# A nanobody against the helix and strand surface of Cas2

The nanobody covered a patch of the bacterial CRISPR-associated endoribonuclease Cas2 where a helix runs beside several strands. The helix presented a mixture of aliphatic and polar side chains, and the strands added a largely hydrophobic surface with two aromatic rings and a lysine.

Target sequence: MAIFYEVLVSYDIEDNKNRKKLFEELKDMGLNSIQKSVFWGELKVAEVNILPHLFEKYCKERDKAFFVKANLSKDILKNSFGYDKEDFERKDFLYV

Starting nanobody: EVQLVESGGGLVQPGGSLTLSCAASGFTFSDYSMAWYRQAPGKKRELVAGIFGDKFLLYMDSVKGRFTISRDNAKNSVYLQMNSLRAEDTAVYYCARMDFDEDTFVISYHWGQGTLVTVSS

This is the structural model for those sequences.
Amino acid sequence: MAIFYEVLVSYDIEDNKNRKKLFEELKDMGLNSIQKSVFWGELKVAEVNILPHLFEKYCKERDKAFFVKANLSKDILKNSFGYDKEDFERKDFLYV
Amino acid sequence: EVQLVESGGGLVQPGGSLTLSCAASGFTFSDYSMAWYRQAPGKKRELVAGIFGDKFLLYMDSVKGRFTISRDNAKNSVYLQMNSLRAEDTAVYYCARMDFDEDTFVISYHWGQGTLVTVSS
Repeated sequence: MAIFYEVLVSYDIEDNKNRKKLFEELKDMGLNSIQKSVFWGELKVAEVNILPHLFEKYCKERDKAFFVKANLSKDILKNSFGYDKEDFERKDFLYV
Repeated sequence: EVQLVESGGGLVQPGGSLTLSCAASGFTFSDYSMAWYRQAPGKKRELVAGIFGDKFLLYMDSVKGRFTISRDNAKNSVYLQMNSLRAEDTAVYYCARMDFDEDTFVISYHWGQGTLVTVSS
């Protein structure tokens, strides 16, 4: 059984190459791009541990980035604008 | 008690190679992501390479293509193969176990004692 954590990641990176590299890394981890420079999704512990190291790799002295636990309500679309159900798609859970 | 013991450091000429090893004990090794950090005199401790779970690897740009991180869960060990060594690679290298507190959502580290790598003519 795999345990998943709901995570929100946000960053503000000046350099275009570094910003693109972080974007692709987060996408490759299975996170959803829900805004420009904002991702949300479900990660295993090992994947959560990657996040601060990605920030260290791609962020420079004036850049900003953070991640937080972000357990979304089933009704997130009622509290949002411009989003569809697919923007918050979750990974399948096979067993507990 | 959690123990991380690094070995394999030493003096090497530029362009040379070293293999660092980290022997882990006191915990279920396969459950944890592991990393190598290094600290040169007067500098902050910095990430070198990480192995997250079984297959996600991360390298700092300064070492990518020259260093390879790996683990052997049967031997409770993590390794760093260092090739094409340069003077700027001179540092104390630390093995790290990454801890995650699901209640606080905070990542922290258990550190080894470190092994010195000196790259000099």

All structures and effects on binding described here were computed, and none has been tested at the bench. Residues are numbered sequentially along each chain, without an antibody numbering scheme.

In the starting model, the nanobody's CDR2 and nearby framework lay along the target helix at Asn49, Ile50, His53, Leu54 and Lys57. CDR3 reached from that helix across to the target's strand residues Tyr5, Val7, Phe67, Val68 and Lys69. Each round mutated the template, meaning the best design up to that point, and was judged against it.

## The helix face around target His53

Round 1 changed binder Leu58 to Tyr, and the variant ranked lower than the starting design. This CDR2 leucine had rested against target His53, Leu54 and Lys57. The variant could not be placed reliably on the target, so its contacts are unknown, but a long, rigid ring may fit poorly where a compact aliphatic side chain met the helix.

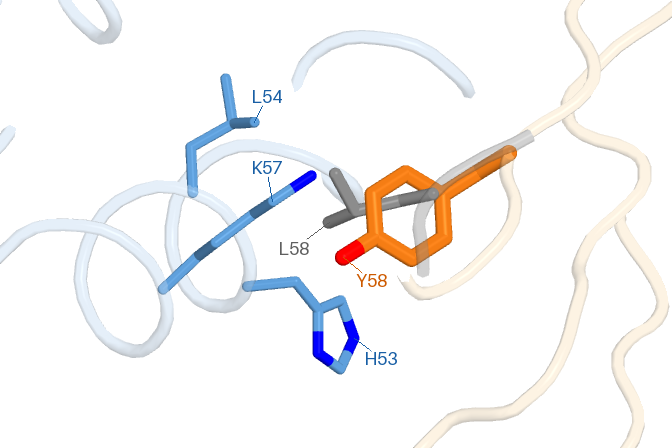
Binder Leu58 to Tyr, with the old side chain in gray, the new one in orange, and target His53, Leu54 and Lys57 in blue. Throughout, dashed lines are the polar contacts of just the one model drawn; the description keeps to bonds found in a majority of the models.

In round 2, binder Phe52 to Leu was predicted to impair binding. The CDR2 ring had spanned target Asn49, Ile50 and His53, about one turn of helix. No dependable model of the new complex emerged. Leucine is still hydrophobic, so the loss may reflect the missing breadth of a flat aromatic face.

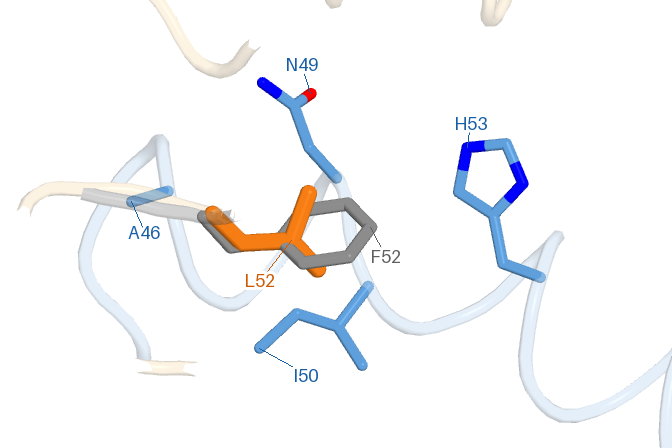
Binder Phe52 to Leu, with the variant superimposed on the earlier design's pose, beside target Ala46, Asn49, Ile50 and His53.

Round 3 took binder Tyr109 to Asp in CDR3 and scored below the template. The tyrosine had leaned on target His53. Aspartate can pair with histidine in principle, but it is short and costly to strip of water, and perhaps could not stand in for the ring. The variant's position was too uncertain to check this.

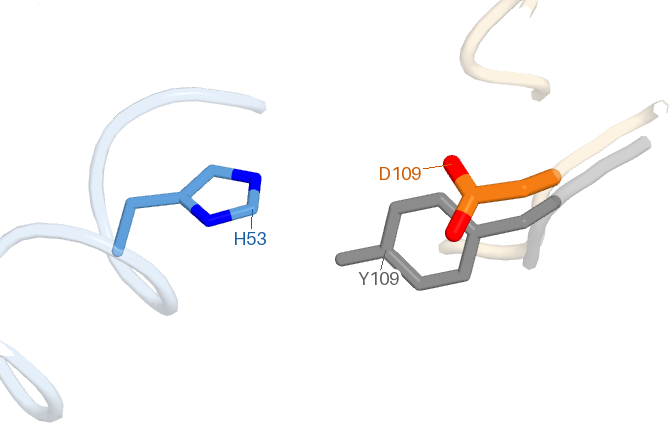
Binder Tyr109 to Asp, next to target His53.

## The CDR3 loop and the target's strands

Round 4 combined binder Leu58 to Phe with Phe105 to Tyr, and the pair underperformed in silico. Leu58 had touched target His53, Leu54 and Lys57, while Phe105 had sat among target Tyr5, Val7, Phe67, Val68 and Lys69. With both parts of the interface altered and no trustworthy arrangement to inspect, this round could not assign the loss to either mutation.

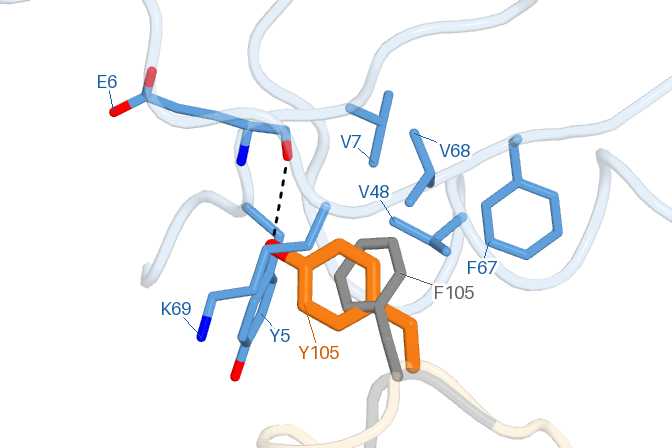
Binder Phe105 to Tyr, among target residues including Tyr5, Val7, Phe67 and Lys69.

Binder Asp103 to Ser, in round 5, was predicted to improve binding, and this variant became the template. Neither side chain held a steady contact with the target, so the contacts do not explain the gain. Removing a charge from an acidic stretch of CDR3 might have eased repulsion within the loop or changed its preferred shape.

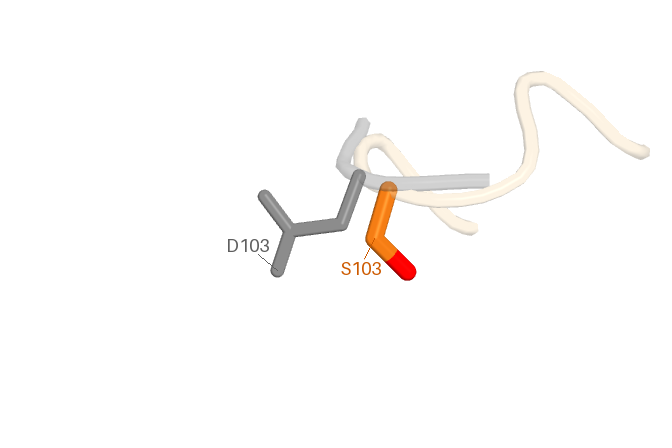
Binder Asp103 to Ser, with no target residue near enough to be drawn.

Round 6 changed binder Phe105 to Trp and ranked far lower than the new template. The phenyl ring had nestled against the target's strands around Val7 and Phe67, whereas the tryptophan variant had no well-defined placement. A reasonable inference is that the site lacks room for the larger, fused indole ring.

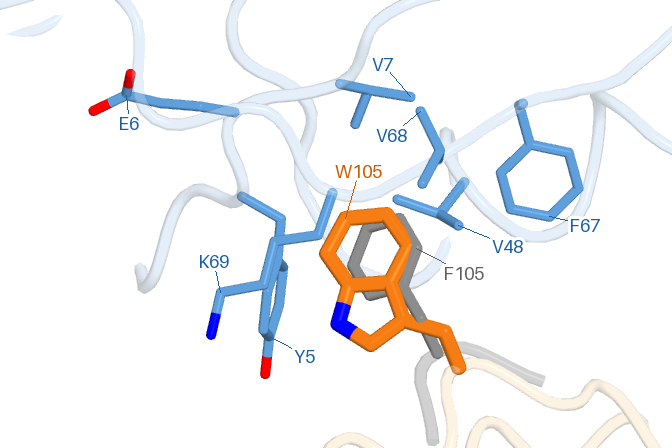
Binder Phe105 to Trp, with target Tyr5, Val7, Val48, Phe67 and Lys69 among the surrounding residues.

## CDR2 and the region of target Ile50

Round 7 repeated binder Phe52 to Leu, now with Ser103 present, and the variant was far inferior by the score. Again the ring that had covered target Asn49, Ile50 and His53 was gone, and again the complex could not be modeled with confidence. A loss in both backgrounds suggests that hydrophobicity alone was insufficient here.

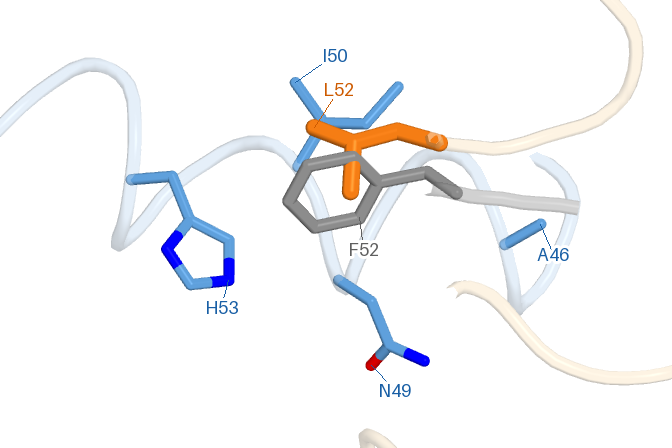
Binder Phe52 to Leu, facing target Ala46, Asn49, Ile50 and His53.

In round 8, binder Phe56 to Tyr together with Phe100 to Ile scored far below the template. Phe56 in CDR2 had contacted target Ile50, and Phe100 in CDR3 had met target Tyr5, Val45 and Val48. The new contacts could not be established. An added hydroxyl near a nonpolar surface or an awkward beta-branched side chain in CDR3 might each have contributed.

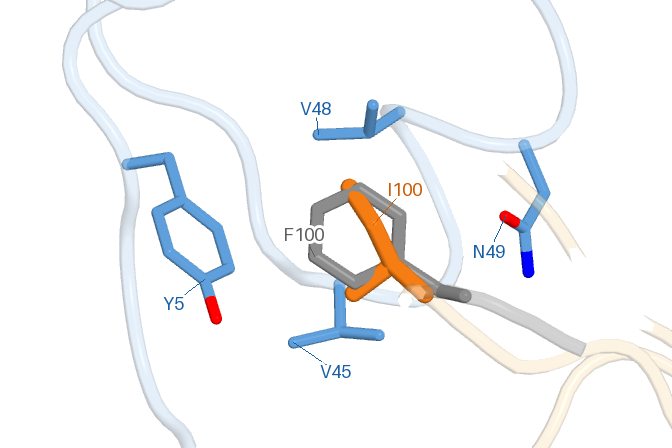
Binder Phe100 to Ile, near target Tyr5, Val45, Val48 and Asn49.

Round 9 paired binder Phe56 to Ile with Tyr59 to Trp and was predicted to impair binding severely. The first mutation removed the ring beside target Ile50. The second enlarged a residue that had made a backbone hydrogen bond with target Lys57, a kind of bond that need not depend on side-chain identity. Modeling gave no settled complex, and the two effects could not be separated.

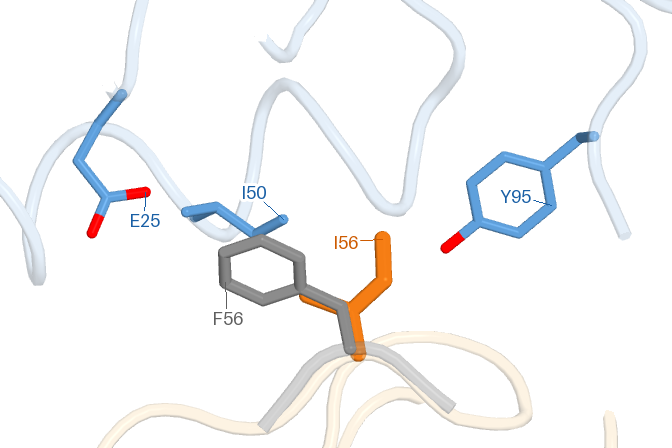
Binder Phe56 to Ile, with target Glu25, Ile50 and Tyr95.

Binder Asp54 to Gly, in round 10, ranked lower than the template. This CDR2 position had no persistent target contact before or after. Elsewhere, binder Tyr109 lost a hydrogen bond to target His53, while binder Tyr37 came to rest against that histidine. Glycine may have loosened the loop and shifted the fit, although the contacts offer no direct explanation.

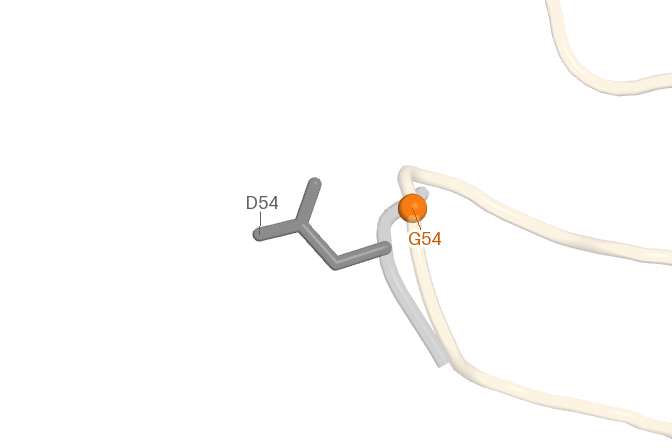
Binder Asp54 to Gly, with no target residue within drawing distance.

## Nonpolar contacts across helix and strands

Round 11 introduced binder Leu58 to Ser and Ile107 to Phe, which together underperformed in silico by a wide margin. Leu58 had covered target His53, Leu54 and Lys57, and Ile107 in CDR3 had fitted against target Val48, Asn49 and Pro52. The variant's orientation was unresolved. Lost nonpolar surface at one site, crowding at the other, or both could account for the result.

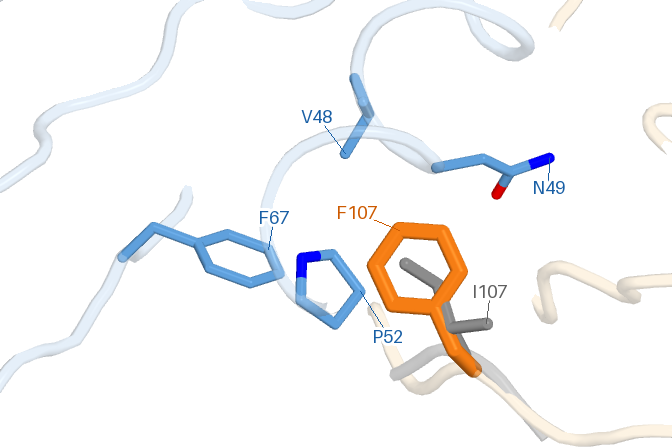
Binder Ile107 to Phe, beside target Val48, Asn49, Pro52 and Phe67.

With binder Phe105 to Leu, round 12 was inferior to the template by the score. Leucine still reached target Tyr5 and Lys69 but no longer touched Val7, Phe67 or Val68, and binder Ile107 lost its contact with target Val48. The site seemed to prefer an aromatic ring able to reach target Phe67.

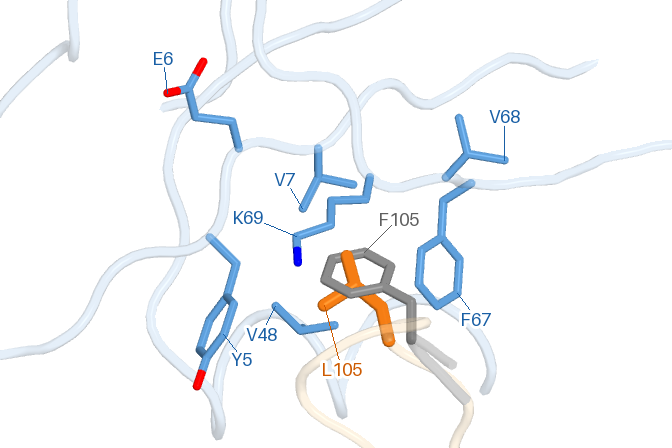
Binder Phe105 to Leu, with target residues including Tyr5, Val7, Phe67, Val68 and Lys69.

Round 13 changed binder Phe56 to Val and scored below the template. Valine only grazed target Ile50, where the ring had made full contact. Binder Met60 also came away from target Glu56 and Lys57, and binder Tyr109 lost its hydrogen bond to target His53. The shorter side chain probably lacked the reach to hold this edge of the interface in place.

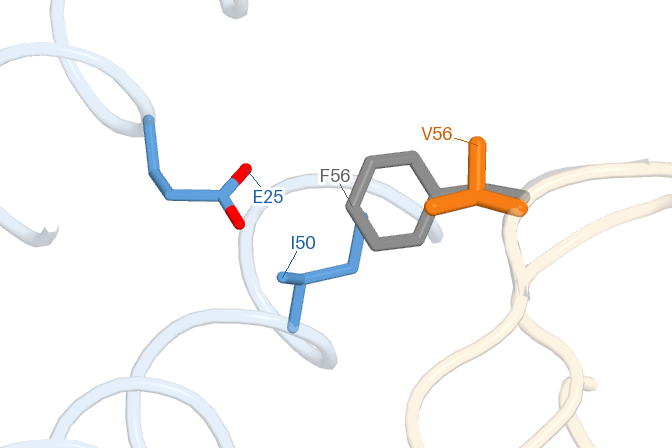
Binder Phe56 to Val, near target Glu25 and Ile50.

## CDR3 from target His53 to Tyr5

Round 14 combined binder Met98 to Glu with Phe100 to Met, and the pair outperformed the template in silico. Met98 had simply lain against target Asn49 and His53. Glu98 stayed against His53, hydrogen-bonded to it, and made a backbone hydrogen bond with Asn49. Met100 touched target Val48 and Asn49, where the phenylalanine had touched Tyr5, Val45 and Val48.

The rest of the interface adjusted too. Binder Ser33 gained a hydrogen bond to the backbone of target Ala46, and binder Phe56 moved from target Ile50 to Met29 and Glu47. The hydrogen bond from binder Tyr37 to target His53 disappeared, as did the backbone bond between binder Leu47 and target Glu56. A carboxylate plausibly suits this polar part of the helix, and flexible methionine may adapt well beside it, but neither mutation was tested alone. Both joined Ser103 in the template.

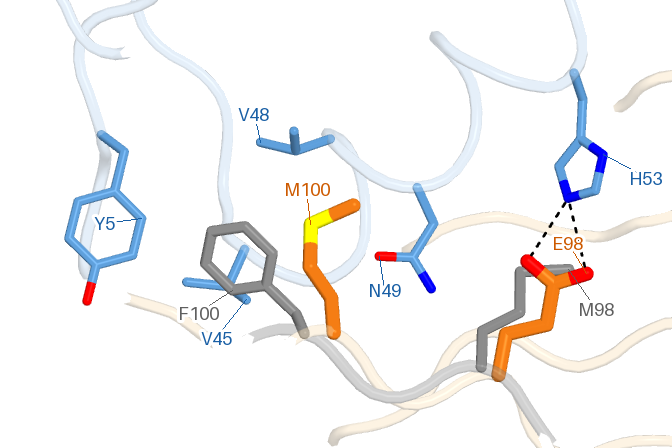
Binder Met98 to Glu and Phe100 to Met, with target Tyr5, Val45, Val48, Asn49 and His53.

In round 15, binder Phe105 to Tyr on its own ranked about level with the template, which kept its phenylalanine. Tyrosine retained the contacts with target Phe67 and Lys69 but gave up those with Tyr5, Val7 and Val48. Binder Met100 gained a contact with target Phe67, and binder Glu102 lost a backbone hydrogen bond with target Lys69. A six-membered ring against Phe67 was apparently enough. This casts some suspicion on Leu58 to Phe in round 4, though the background had since changed.

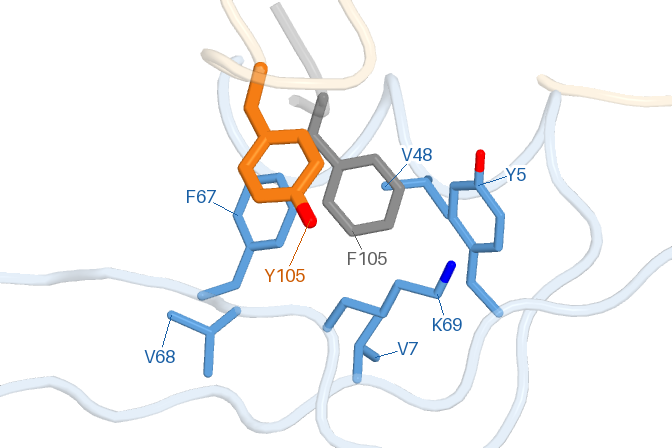
Binder Phe105 to Tyr, among target Tyr5, Val7, Val48, Phe67, Val68 and Lys69.

Round 16 changed binder Glu102 to Pro, and the variant ranked higher and became the template. Glutamate had hydrogen-bonded to target Tyr5 and touched both Tyr5 and Val45. Proline kept only the nonpolar contact with Tyr5 and the backbone hydrogen bond with target Lys69. Nearby, binder Glu98 exchanged its backbone bond with target Asn49 for a side-chain one, binder Met100 added contacts with target Val45 and Pro52, and binder Phe105 left target Tyr5. Proline restricts the backbone and sits well against aromatic rings, so it may have steadied CDR3 in a shape that fitted the surface.

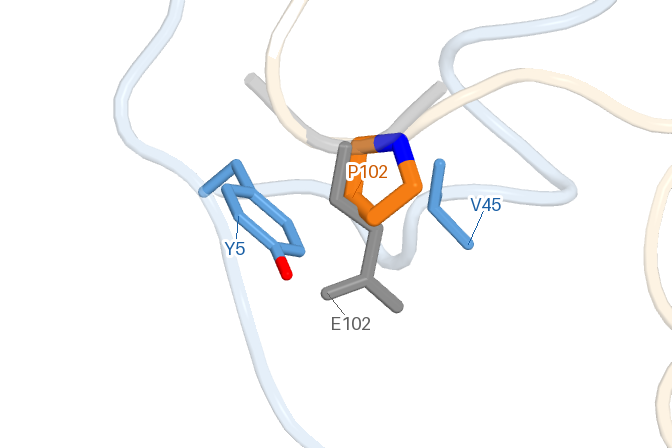
Binder Glu102 to Pro, beside target Tyr5 and Val45.

## The whole interface

The best design of the series came from round 16 and carried Met98 to Glu, Phe100 to Met, Glu102 to Pro and Asp103 to Ser, all in CDR3. It ranked far higher than the starting nanobody, and its interface was predicted with moderate confidence.

Final nanobody: EVQLVESGGGLVQPGGSLTLSCAASGFTFSDYSMAWYRQAPGKKRELVAGIFGDKFLLYMDSVKGRFTISRDNAKNSVYLQMNSLRAEDTAVYYCAREDMDPSTFVISYHWGQGTLVTVSS

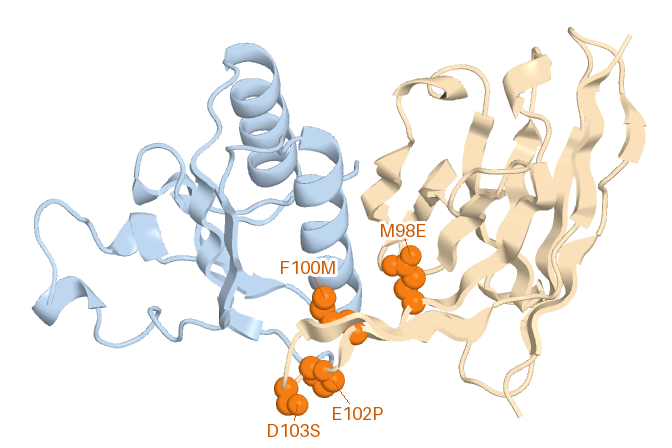
The whole final complex, with the target in pale blue, the binder in pale orange and the side chains that differ from the start as orange spheres.

Along the target helix, the predictions favored keeping the hydrophobic side chains of CDR2. That meant an aromatic ring at binder position 52 over target Asn49, Ile50 and His53, and a leucine at binder position 58 against target Ile50, His53 and Leu54. Binder position 56 did best with the reach of phenylalanine, which ended beside target Met29 and Glu47. Polar contacts bordered this core in the final model: binder Ser33 bonded to the backbone of target Ala46, and target Lys57 made a backbone hydrogen bond with binder Tyr59 and a salt bridge with binder Asp61.

In CDR3, the predictions favored binder Glu98, hydrogen-bonded to target Asn49 and His53, in combination with a flexible binder Met100 over target Val45, Val48 and Pro52. They also preferred proline at binder position 102 and serine at 103 to the original acids. Binder position 105 called for a six-membered aromatic ring against target Phe67 and Lys69. Binder Ile107 remained against target Asn49 and Pro52, though it was never varied alone.

The binder changes to avoid, by the same predictions, were replacing the rings at 52, 56 or 105 with smaller aliphatic groups, and introducing tyrosine at 58, tryptophan at 105, glycine at 54 or aspartate at 109. Overall, the models favored hydrophobic side chains closely matched in size to their sites, hydrogen-bonding partners for the helix's asparagine and histidine, and a less acidic, probably stiffer, CDR3 tip.